# Reshaping a nanobody against a response regulator receiver

The target is a response regulator receiver, possibly one domain of a larger protein: MMDNRINLLVIDDDDINIFIIKKIVEKTGYNVNMVSKANGLLAIDHLKATMGQETFPHLILIDINMPVLNGWEFLETYEELNITQRVDMYMLSSSVYENDIEKAKTYAKVKGFISKPLSIERLIELFKLLEQ

The starting binder is a 121-residue nanobody: EVQLVESGGGLVQPGGSLRLSCAASGFTFSLYSFAWYRQAPGKGRELVAGILTDNLTGYADSVKGRFTISRDNAKNTLYLQMNSLRPEDTAVYYCAARDQYPSSGYSPIHWGQGTLVTVSS

Predicted complex (target, then binder):
Amino acid sequence: MMDNRINLLVIDDDDINIFIIKKIVEKTGYNVNMVSKANGLLAIDHLKATMGQETFPHLILIDINMPVLNGWEFLETYEELNITQRVDMYMLSSSVYENDIEKAKTYAKVKGFISKPLSIERLIELFKLLEQ
Amino acid sequence: EVQLVESGGGLVQPGGSLRLSCAASGFTFSLYSFAWYRQAPGKGRELVAGILTDNLTGYADSVKGRFTISRDNAKNTLYLQMNSLRPEDTAVYYCAARDQYPSSGYSPIHWGQGTLVTVSS
Repeated sequence: MMDNRINLLVIDDDDINIFIIKKIVEKTGYNVNMVSKANGLLAIDHLKATMGQETFPHLILIDINMPVLNGWEFLETYEELNITQRVDMYMLSSSVYENDIEKAKTYAKVKGFISKPLSIERLIELFKLLEQ
Repeated sequence: EVQLVESGGGLVQPGGSLRLSCAASGFTFSLYSFAWYRQAPGKGRELVAGILTDNLTGYADSVKGRFTISRDNAKNTLYLQMNSLRPEDTAVYYCAARDQYPSSGYSPIHWGQGTLVTVSS
């Protein structure tokens, strides 16, 4: 990784969860530029603004359950953008229902499904996978 | 009906301590995440401390090491222990709760009415 900076986008409307994620990111010791967006629409705006730039996200964590444009609708909209830059995407859920896991598998860009809360150990695993 | 009632606020000298409580009813306490927010006069509300259902906690930098969030599931009560208080901690403190496992996929934040903490000589 050239400059070792990780661009992390978190899409979640839960201020408490965002606050906790920020604190565990700080504990990892990784050089992380974290941006959070409260819904899928704002996240799409961010992706359009950073497309083709060094600030484009390397990793996106997507809460399934959001108002406005939910995590599934975000994935559909993202596919329409035809973005070719590599990005690793993971779905986050407060619970892990079998139907949600199977639905996530229908989106080729999604690398996995994570039950909230996100642990520091899990986050470090995701950061290491970006090096591959 | 979801209800959150804060107590324990008051006037305290710099360096002093207070313990805030938030009594909760009308929901399954152990399935909710909780936070304390505060709002100083003329300022926006800010998140001070949060606690998730697995007891993972986080603190604003301005209070880290001085404040401790905790909860007692048996008493349906959230706590904020505030030590080494400073004049800049003067604010109305609000308890907030959110269903971490909403069946509908969306859960609003529920707020208490607030309790005033004044730190002054």

Residues are numbered sequentially along each chain, without an antibody numbering scheme. Every structure and binding effect here is a computed prediction, and nothing has been measured.

The target site includes a helical face bearing hydrophobic Ile16, Phe19, Ile20 and Ile24, along with positively charged Lys23. Nearby loops supply acidic Asp13 and Asp14, as well as Asn65, Met66, Pro67, Ser94 and Pro117. The nanobody meets this surface with its three binding loops, CDR1 to CDR3, and part of its framework. Each trial changes the best design so far, called the incumbent.

## 1. Asp54→Ile/Gly105→His

Q: Is the Asp54→Ile/Gly105→His variant predicted to bind better than the incumbent, worse, or the same?

A: About the same. In CDR2, isoleucine rests against target Pro117, which aspartate only grazes. In CDR3, histidine lies against target Asn65 and Met66, where glycine just brushes Asn65. The added contact brings no clear benefit, so the starting design stays.

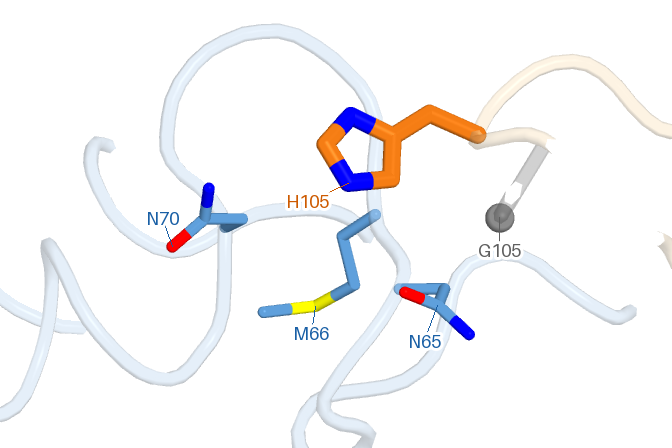
Gly105→His near target Asn65, Met66 and Asn70, with the old residue gray, the new one orange and the target's residues blue. Here and below, any dashes link polar atoms that lie close in one sampled model; the discussion ignores those that don't recur across predictions.

## 2. Phe34→His/Gln100→Leu

Q: Is Phe34→His/Gln100→Leu bad news for binding?

A: Yes, predicted binding suffers. In the incumbent, Phe34 of CDR1 skims target Ile16, and Gln100 of CDR3 makes a backbone hydrogen bond to target Ser94. The variant cannot be placed reliably, so its contacts offer no explanation. Neither change is kept.

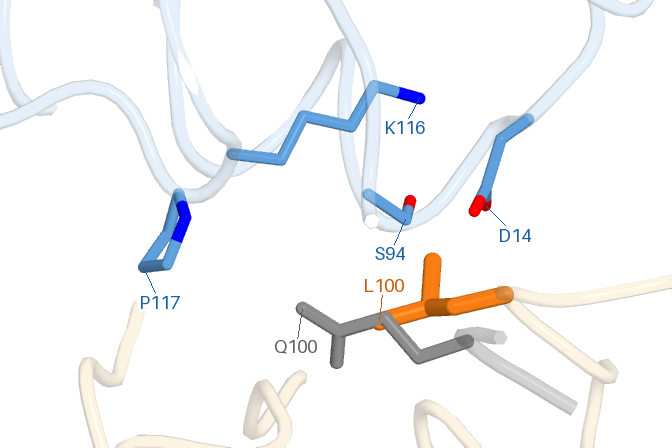
Gln100→Leu beside target Asp14, Ser94, Lys116 and Pro117.

## 3. Gly50→Arg/Gln100→Asp

Q: Does Gly50→Arg/Gln100→Asp tend to improve or spoil binding?

A: It is predicted to spoil it badly. Binder Gly50 lightly touches target Phe19 and Ile20, an awkward setting for a long, charged arginine. Aspartate replaces the glutamine bonded to target Ser94 and might repel target Asp14. Both ideas are inferences, since no dependable bound arrangement emerges. The incumbent stands.

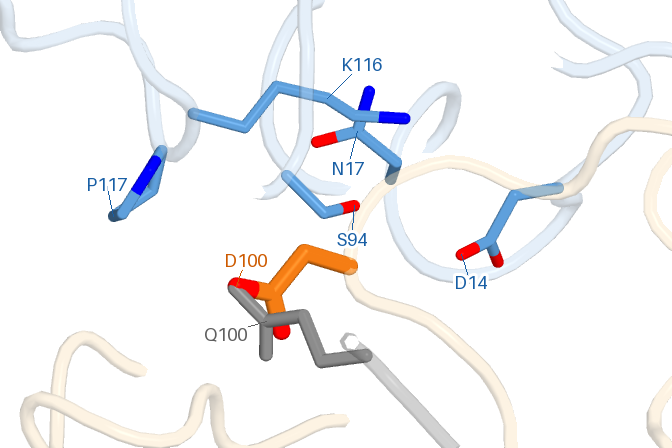
Gln100→Asp laid onto the earlier design's pose, near target Asp14, Asn17 and Ser94.

## 4. Ser103→Arg/Tyr106→Val

Q: Would Ser103→Arg/Tyr106→Val hurt the binder's grip?

A: No, it is expected to improve it. Binder position 103 has no lasting target contact before or after, and Val106 only grazes target Pro67, against which tyrosine rests. The contacts do not explain the gain, although arginine's charge might suit the site's acidic loop from a distance. Both changes enter the incumbent.

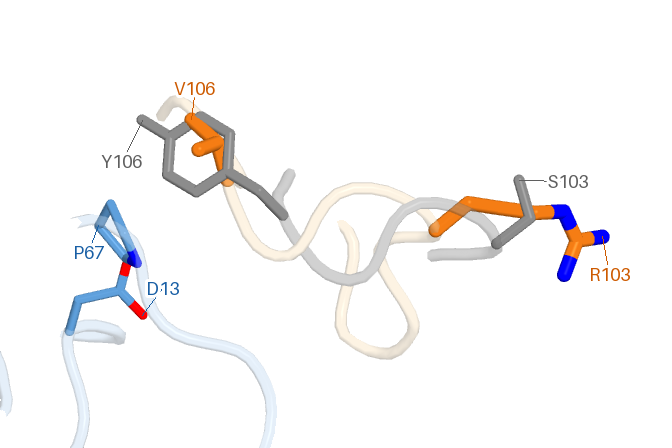
Ser103→Arg/Tyr106→Val with target Asp13 and Pro67.

## 5. Gly58→Phe/Tyr59→Phe

Q: Does Gly58→Phe/Tyr59→Phe leave predicted binding better, worse or unchanged?

A: Far worse. Both original CDR2 residues brush target Phe19 and Lys23, and Gly58 also approaches target Ile20. A ring replacing glycine may crowd the helix, though losing tyrosine's hydroxyl could matter too. The variant has no trustworthy placement and is set aside.

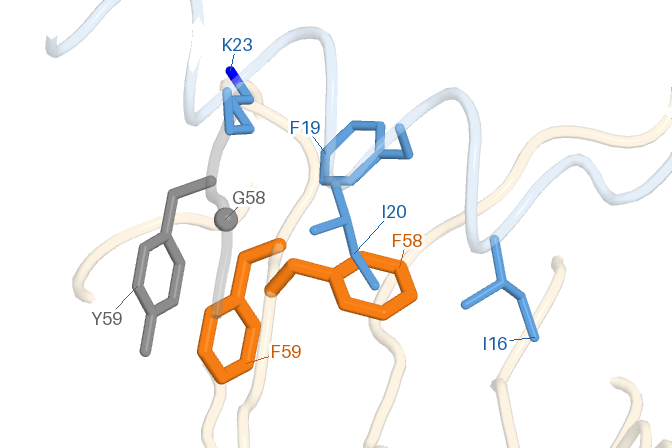
Gly58→Phe/Tyr59→Phe beside target Ile16, Phe19, Ile20 and Lys23.

## 6. Asp54→Ile/Arg98→Tyr

Q: Does Asp54→Ile/Arg98→Tyr spell trouble for binding?

A: Yes, modelled binding suffers greatly. The incumbent's Asp54 now rests on target Pro117, while its Arg98 forms a salt bridge with target Asp14 and a hydrogen bond to the backbone of target Asp13. Uncharged tyrosine cannot supply that bridge, a plausible cause, although the variant's own contacts are uncertain. Both changes are dropped.

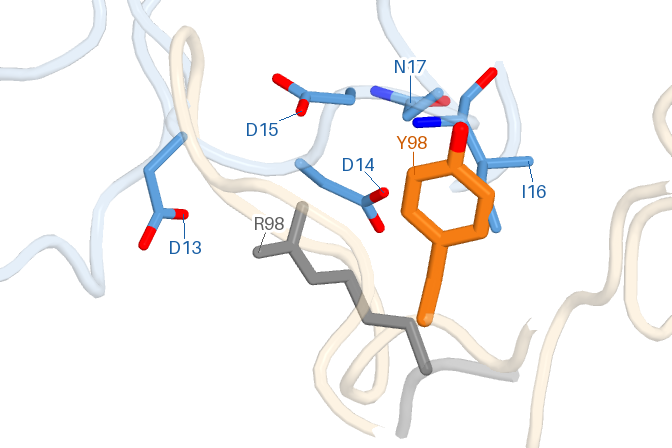
Arg98→Tyr laid onto the earlier design's pose, near target Asp13, Asp14 and Asp15.

## 7. Ile51→Phe/Asp54→Ile

Q: Is Ile51→Phe/Asp54→Ile likely to help or harm binding?

A: It is predicted to harm it severely. Binder Ile51 skims target Ile20 and binder Asp54 meets target Pro117, but the variant finds no convincing fit. Since Ile54 is tolerated in the first trial's setting, one suspect is the bulkier Phe51, which might distort CDR2. The incumbent remains.

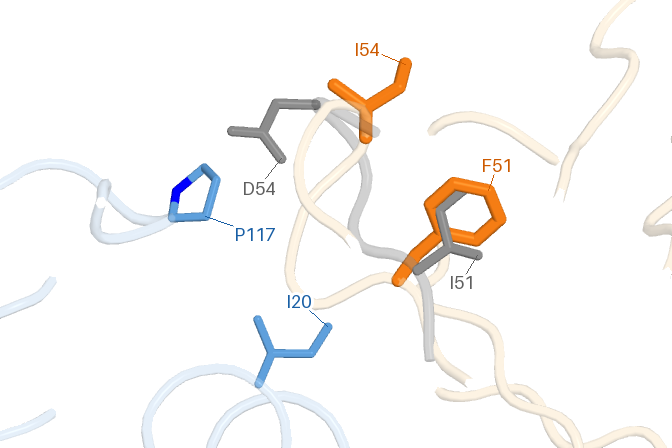
Ile51→Phe/Asp54→Ile laid onto the earlier design's pose, with target Ile20 and Pro117.

## 8. Asp54→Asn/Gly105→Trp

Q: Would Asp54→Asn/Gly105→Trp loosen the binder's hold?

A: No, the computed hold improves. Asparagine preserves the contact with target Pro117 while shedding a negative charge. Tryptophan settles against target Asn65 and Met66, where glycine makes only glancing contacts. Either a neutral neighbour for proline or the added buried surface could help. Both changes carry forward.

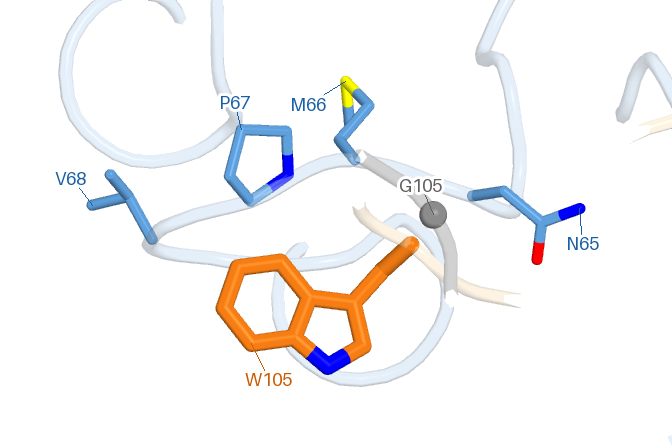
Gly105→Trp beside target Asn65, Met66, Pro67 and Val68.

## 9. Ser33→Gly/Arg98→Gly

Q: Is Ser33→Gly/Arg98→Gly better for binding, worse, or level with the incumbent?

A: Far worse, by prediction. Binder Ser33 only brushes target Asp14 and Ile16, whereas Arg98 bonds to target Asp13 and Asp14. With both side chains gone, the complex cannot be modelled with confidence. This again points toward the arginine, though added loop flexibility may contribute. Neither change stays.

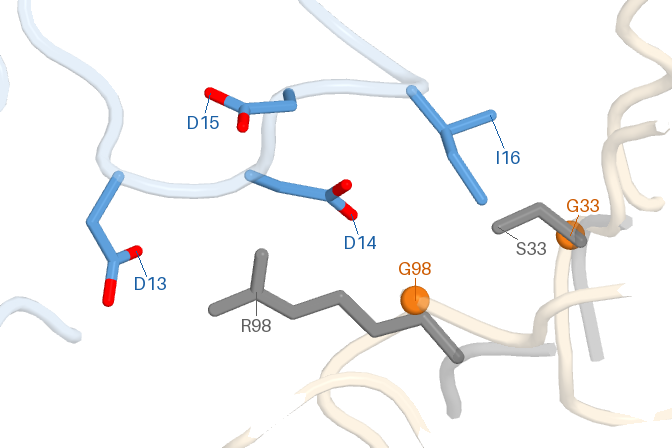
Ser33→Gly/Arg98→Gly near target Asp13, Asp14, Asp15 and Ile16.

## 10. Phe34→Ile/Ile51→Met

Q: Frankly, is Phe34→Ile/Ile51→Met bad news?

A: No, it is neutral news, with predicted binding about level. Before and after, binder position 34 grazes target Ile16 and position 51 grazes target Ile20. These marginal contacts seem to tolerate this pair of hydrophobic replacements. The incumbent is unchanged.

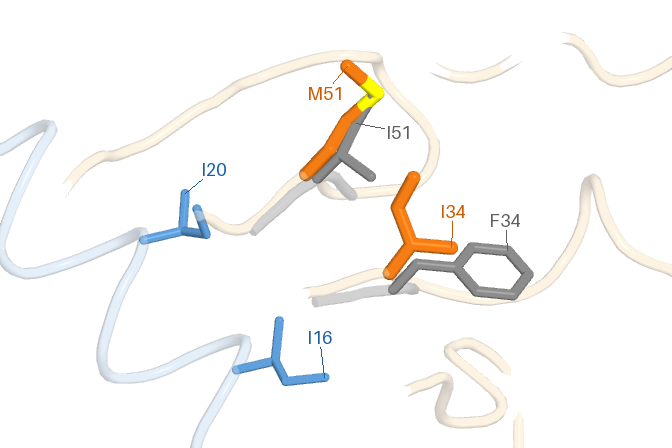
Phe34→Ile/Ile51→Met with target Ile16 and Ile20.

## 11. Leu56→Thr/Trp105→Gly

Q: Should we expect Leu56→Thr/Trp105→Gly to improve or spoil binding?

A: It is predicted to improve it. In CDR2, the smaller threonine keeps leucine's contact with target Ile20 but gives up Ile24. Restoring binder Gly105 leaves only a light touch on target Asn65, while binder Val106 gains contact with target Met66. Perhaps CDR3 settles differently without tryptophan, but neither change can be credited alone. This variant becomes the incumbent.

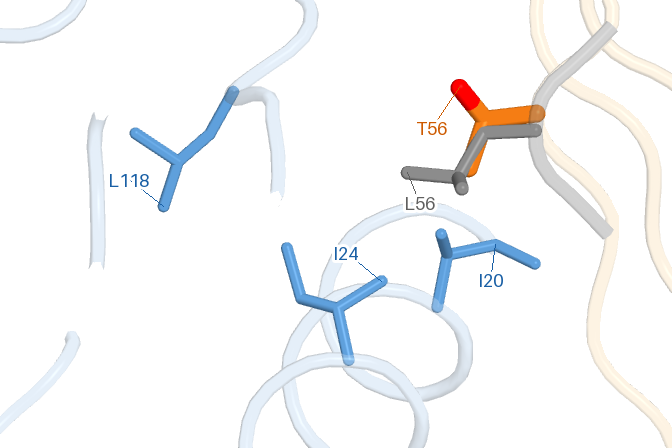
Leu56→Thr beside target Ile20, Ile24 and Leu118.

## 12. Gly58→Ala/Asp99→Leu

Q: Would Gly58→Ala/Asp99→Leu weaken the binder's grip?

A: Yes, the modelled grip weakens sharply. Alanine presses on target Phe19, Ile20 and Lys23, which glycine merely skims. Binder Arg103 gains a hydrogen bond and packing with target Tyr97, but binder Asn54 and Thr56 lose target Pro117 and Ile20, respectively. Even a methyl group may lever CDR2 away. Binder position 99 has no stable target contact either way, yet could alter CDR3's shape. The incumbent stays.

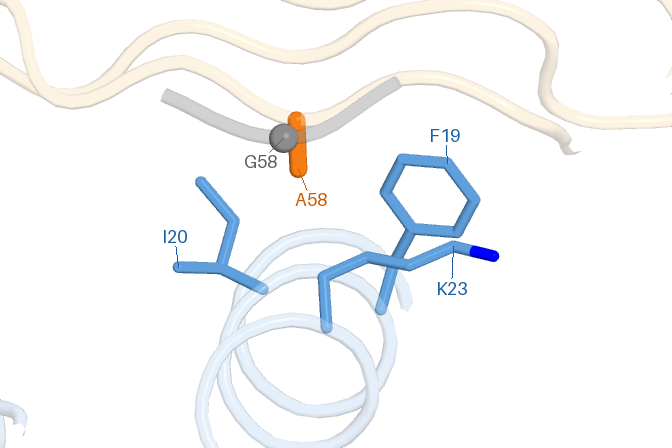
Gly58→Ala with target Phe19, Ile20 and Lys23.

## 13. Gly50→Leu/Leu52→Ile

Q: With Gly50→Leu/Leu52→Ile, is computed binding better, worse or the same?

A: Far worse. Leucine may overfill the space between binder position 50 and target Phe19 and Ile20. Isoleucine's different branching could also disturb the fit of binder position 52 against target Ile20 and Pro117. No reliable structure separates these possibilities, and both changes are discarded.

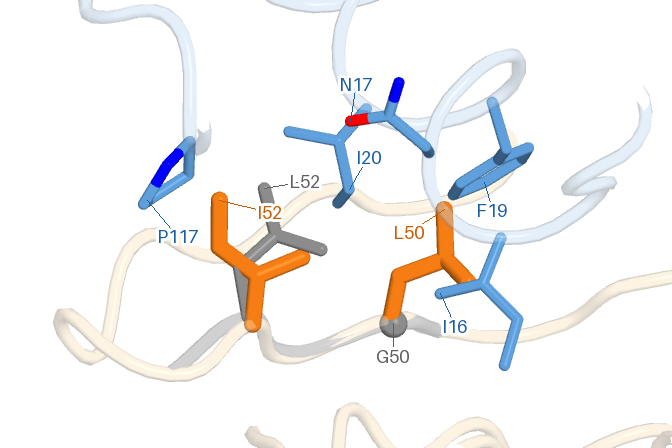
Gly50→Leu/Leu52→Ile laid onto the earlier design's pose, near target Phe19, Ile20 and Pro117.

## 14. Gly50→Phe/Asn54→Leu

Q: Is Gly50→Phe/Asn54→Leu bad news for the interface?

A: Yes, predicted binding falls steeply. Phenylalanine lies against target Ile16, Phe19 and Ile20, and the nanobody shifts, bringing its Tyr37 and Leu47 into contact with target Asp15. Meanwhile binder Leu54 fails to hold target Pro117, Leu52 loses target Ile20 and Pro117, and Thr56 loses target Ile20. The ring seems to gain its contacts by displacing the rest of CDR2. The incumbent is retained.

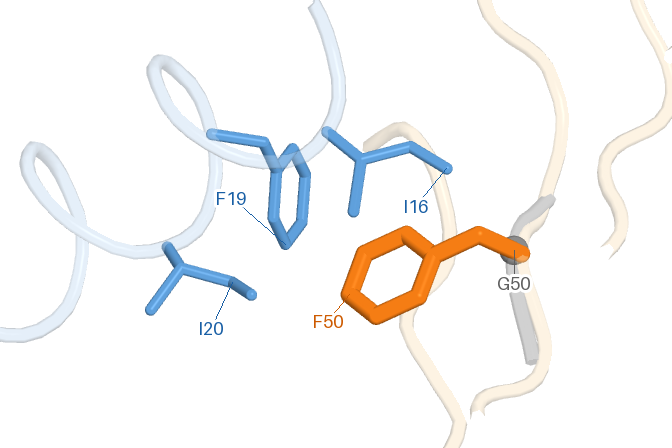
Gly50→Phe near target Ile16, Phe19 and Ile20, with the old binder laid onto the new pose.

## 15. Leu52→Tyr/Val106→Pro

Q: Does Leu52→Tyr/Val106→Pro tend to strengthen or spoil binding?

A: It is expected to spoil it. Tyrosine keeps leucine's contacts with target Ile20 and Pro117 and adds Asn17. Proline keeps valine's contacts with target Met66 and Pro67 and adds Asn65. These contacts leave the decline unexplained, though ring bulk or a stiffer CDR3 might carry a cost. Neither change is adopted.

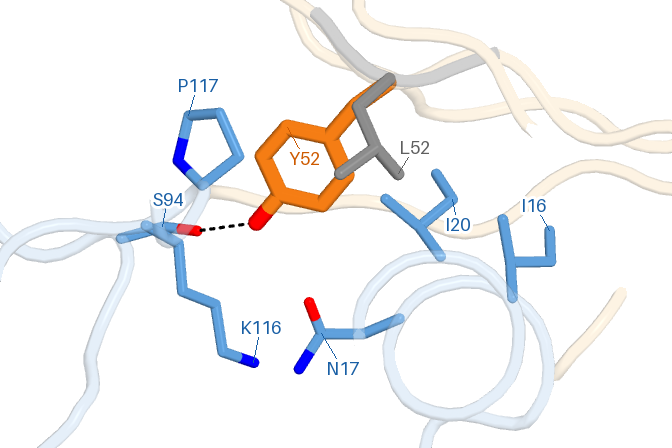
Leu52→Tyr beside target Asn17, Ile20 and Pro117.

## The resulting design and the target's preferences

The best design overall is the incumbent from trial 11: EVQLVESGGGLVQPGGSLRLSCAASGFTFSLYSFAWYRQAPGKGRELVAGILTNNTTGYADSVKGRFTISRDNAKNTLYLQMNSLRPEDTAVYYCAARDQYPRSGVSPIHWGQGTLVTVSS

It differs from the start by Asp54→Asn/Leu56→Thr/Ser103→Arg/Tyr106→Val. Its predicted binding is far better, with moderate confidence in the modelled interface.

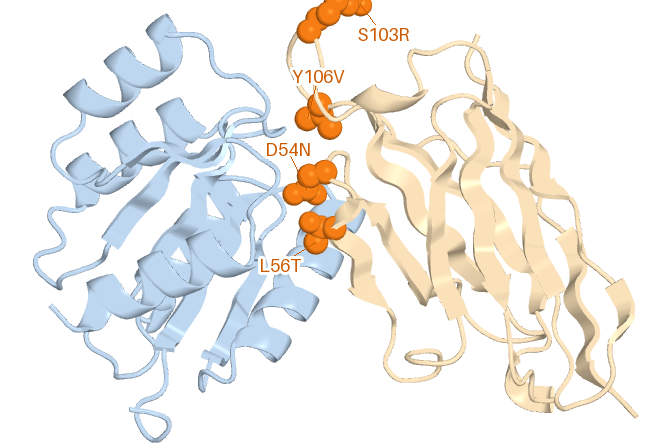
The final complex, with the target pale blue, the binder pale orange and side chains that differ from the start as orange spheres.

At the target's acidic loop, the predictions favor a positive side chain, binder Arg98, bridging to target Asp13 and Asp14. Polar binder Gln100 hydrogen-bonds to target Asp14 and, through a backbone bond, Ser94, where the binder's Tyr101 ring also rests. Framework Asp61 pairs with target Lys23, though it sits near the target's like-charged Glu26.

Along the target's helix, they favor modest aliphatic side chains: binder Ala35 on target Ile16, Leu47 on target Phe19, and Leu52 between target Ile20 and Pro117. Compact, neutral binder residues complete the fit, with Asn54 on target Pro117, Thr56 on target Ile20, and Val106 on target Met66 and Pro67.

Because changes come in pairs, these preferences remain inferences. Still, the predictions favor keeping binder Gly50, Gly58, Arg98 and Gln100, since every variant replacing one fares worse. They also favor avoiding bulk where CDR2 meets the helix, as a new contact there can cost existing ones.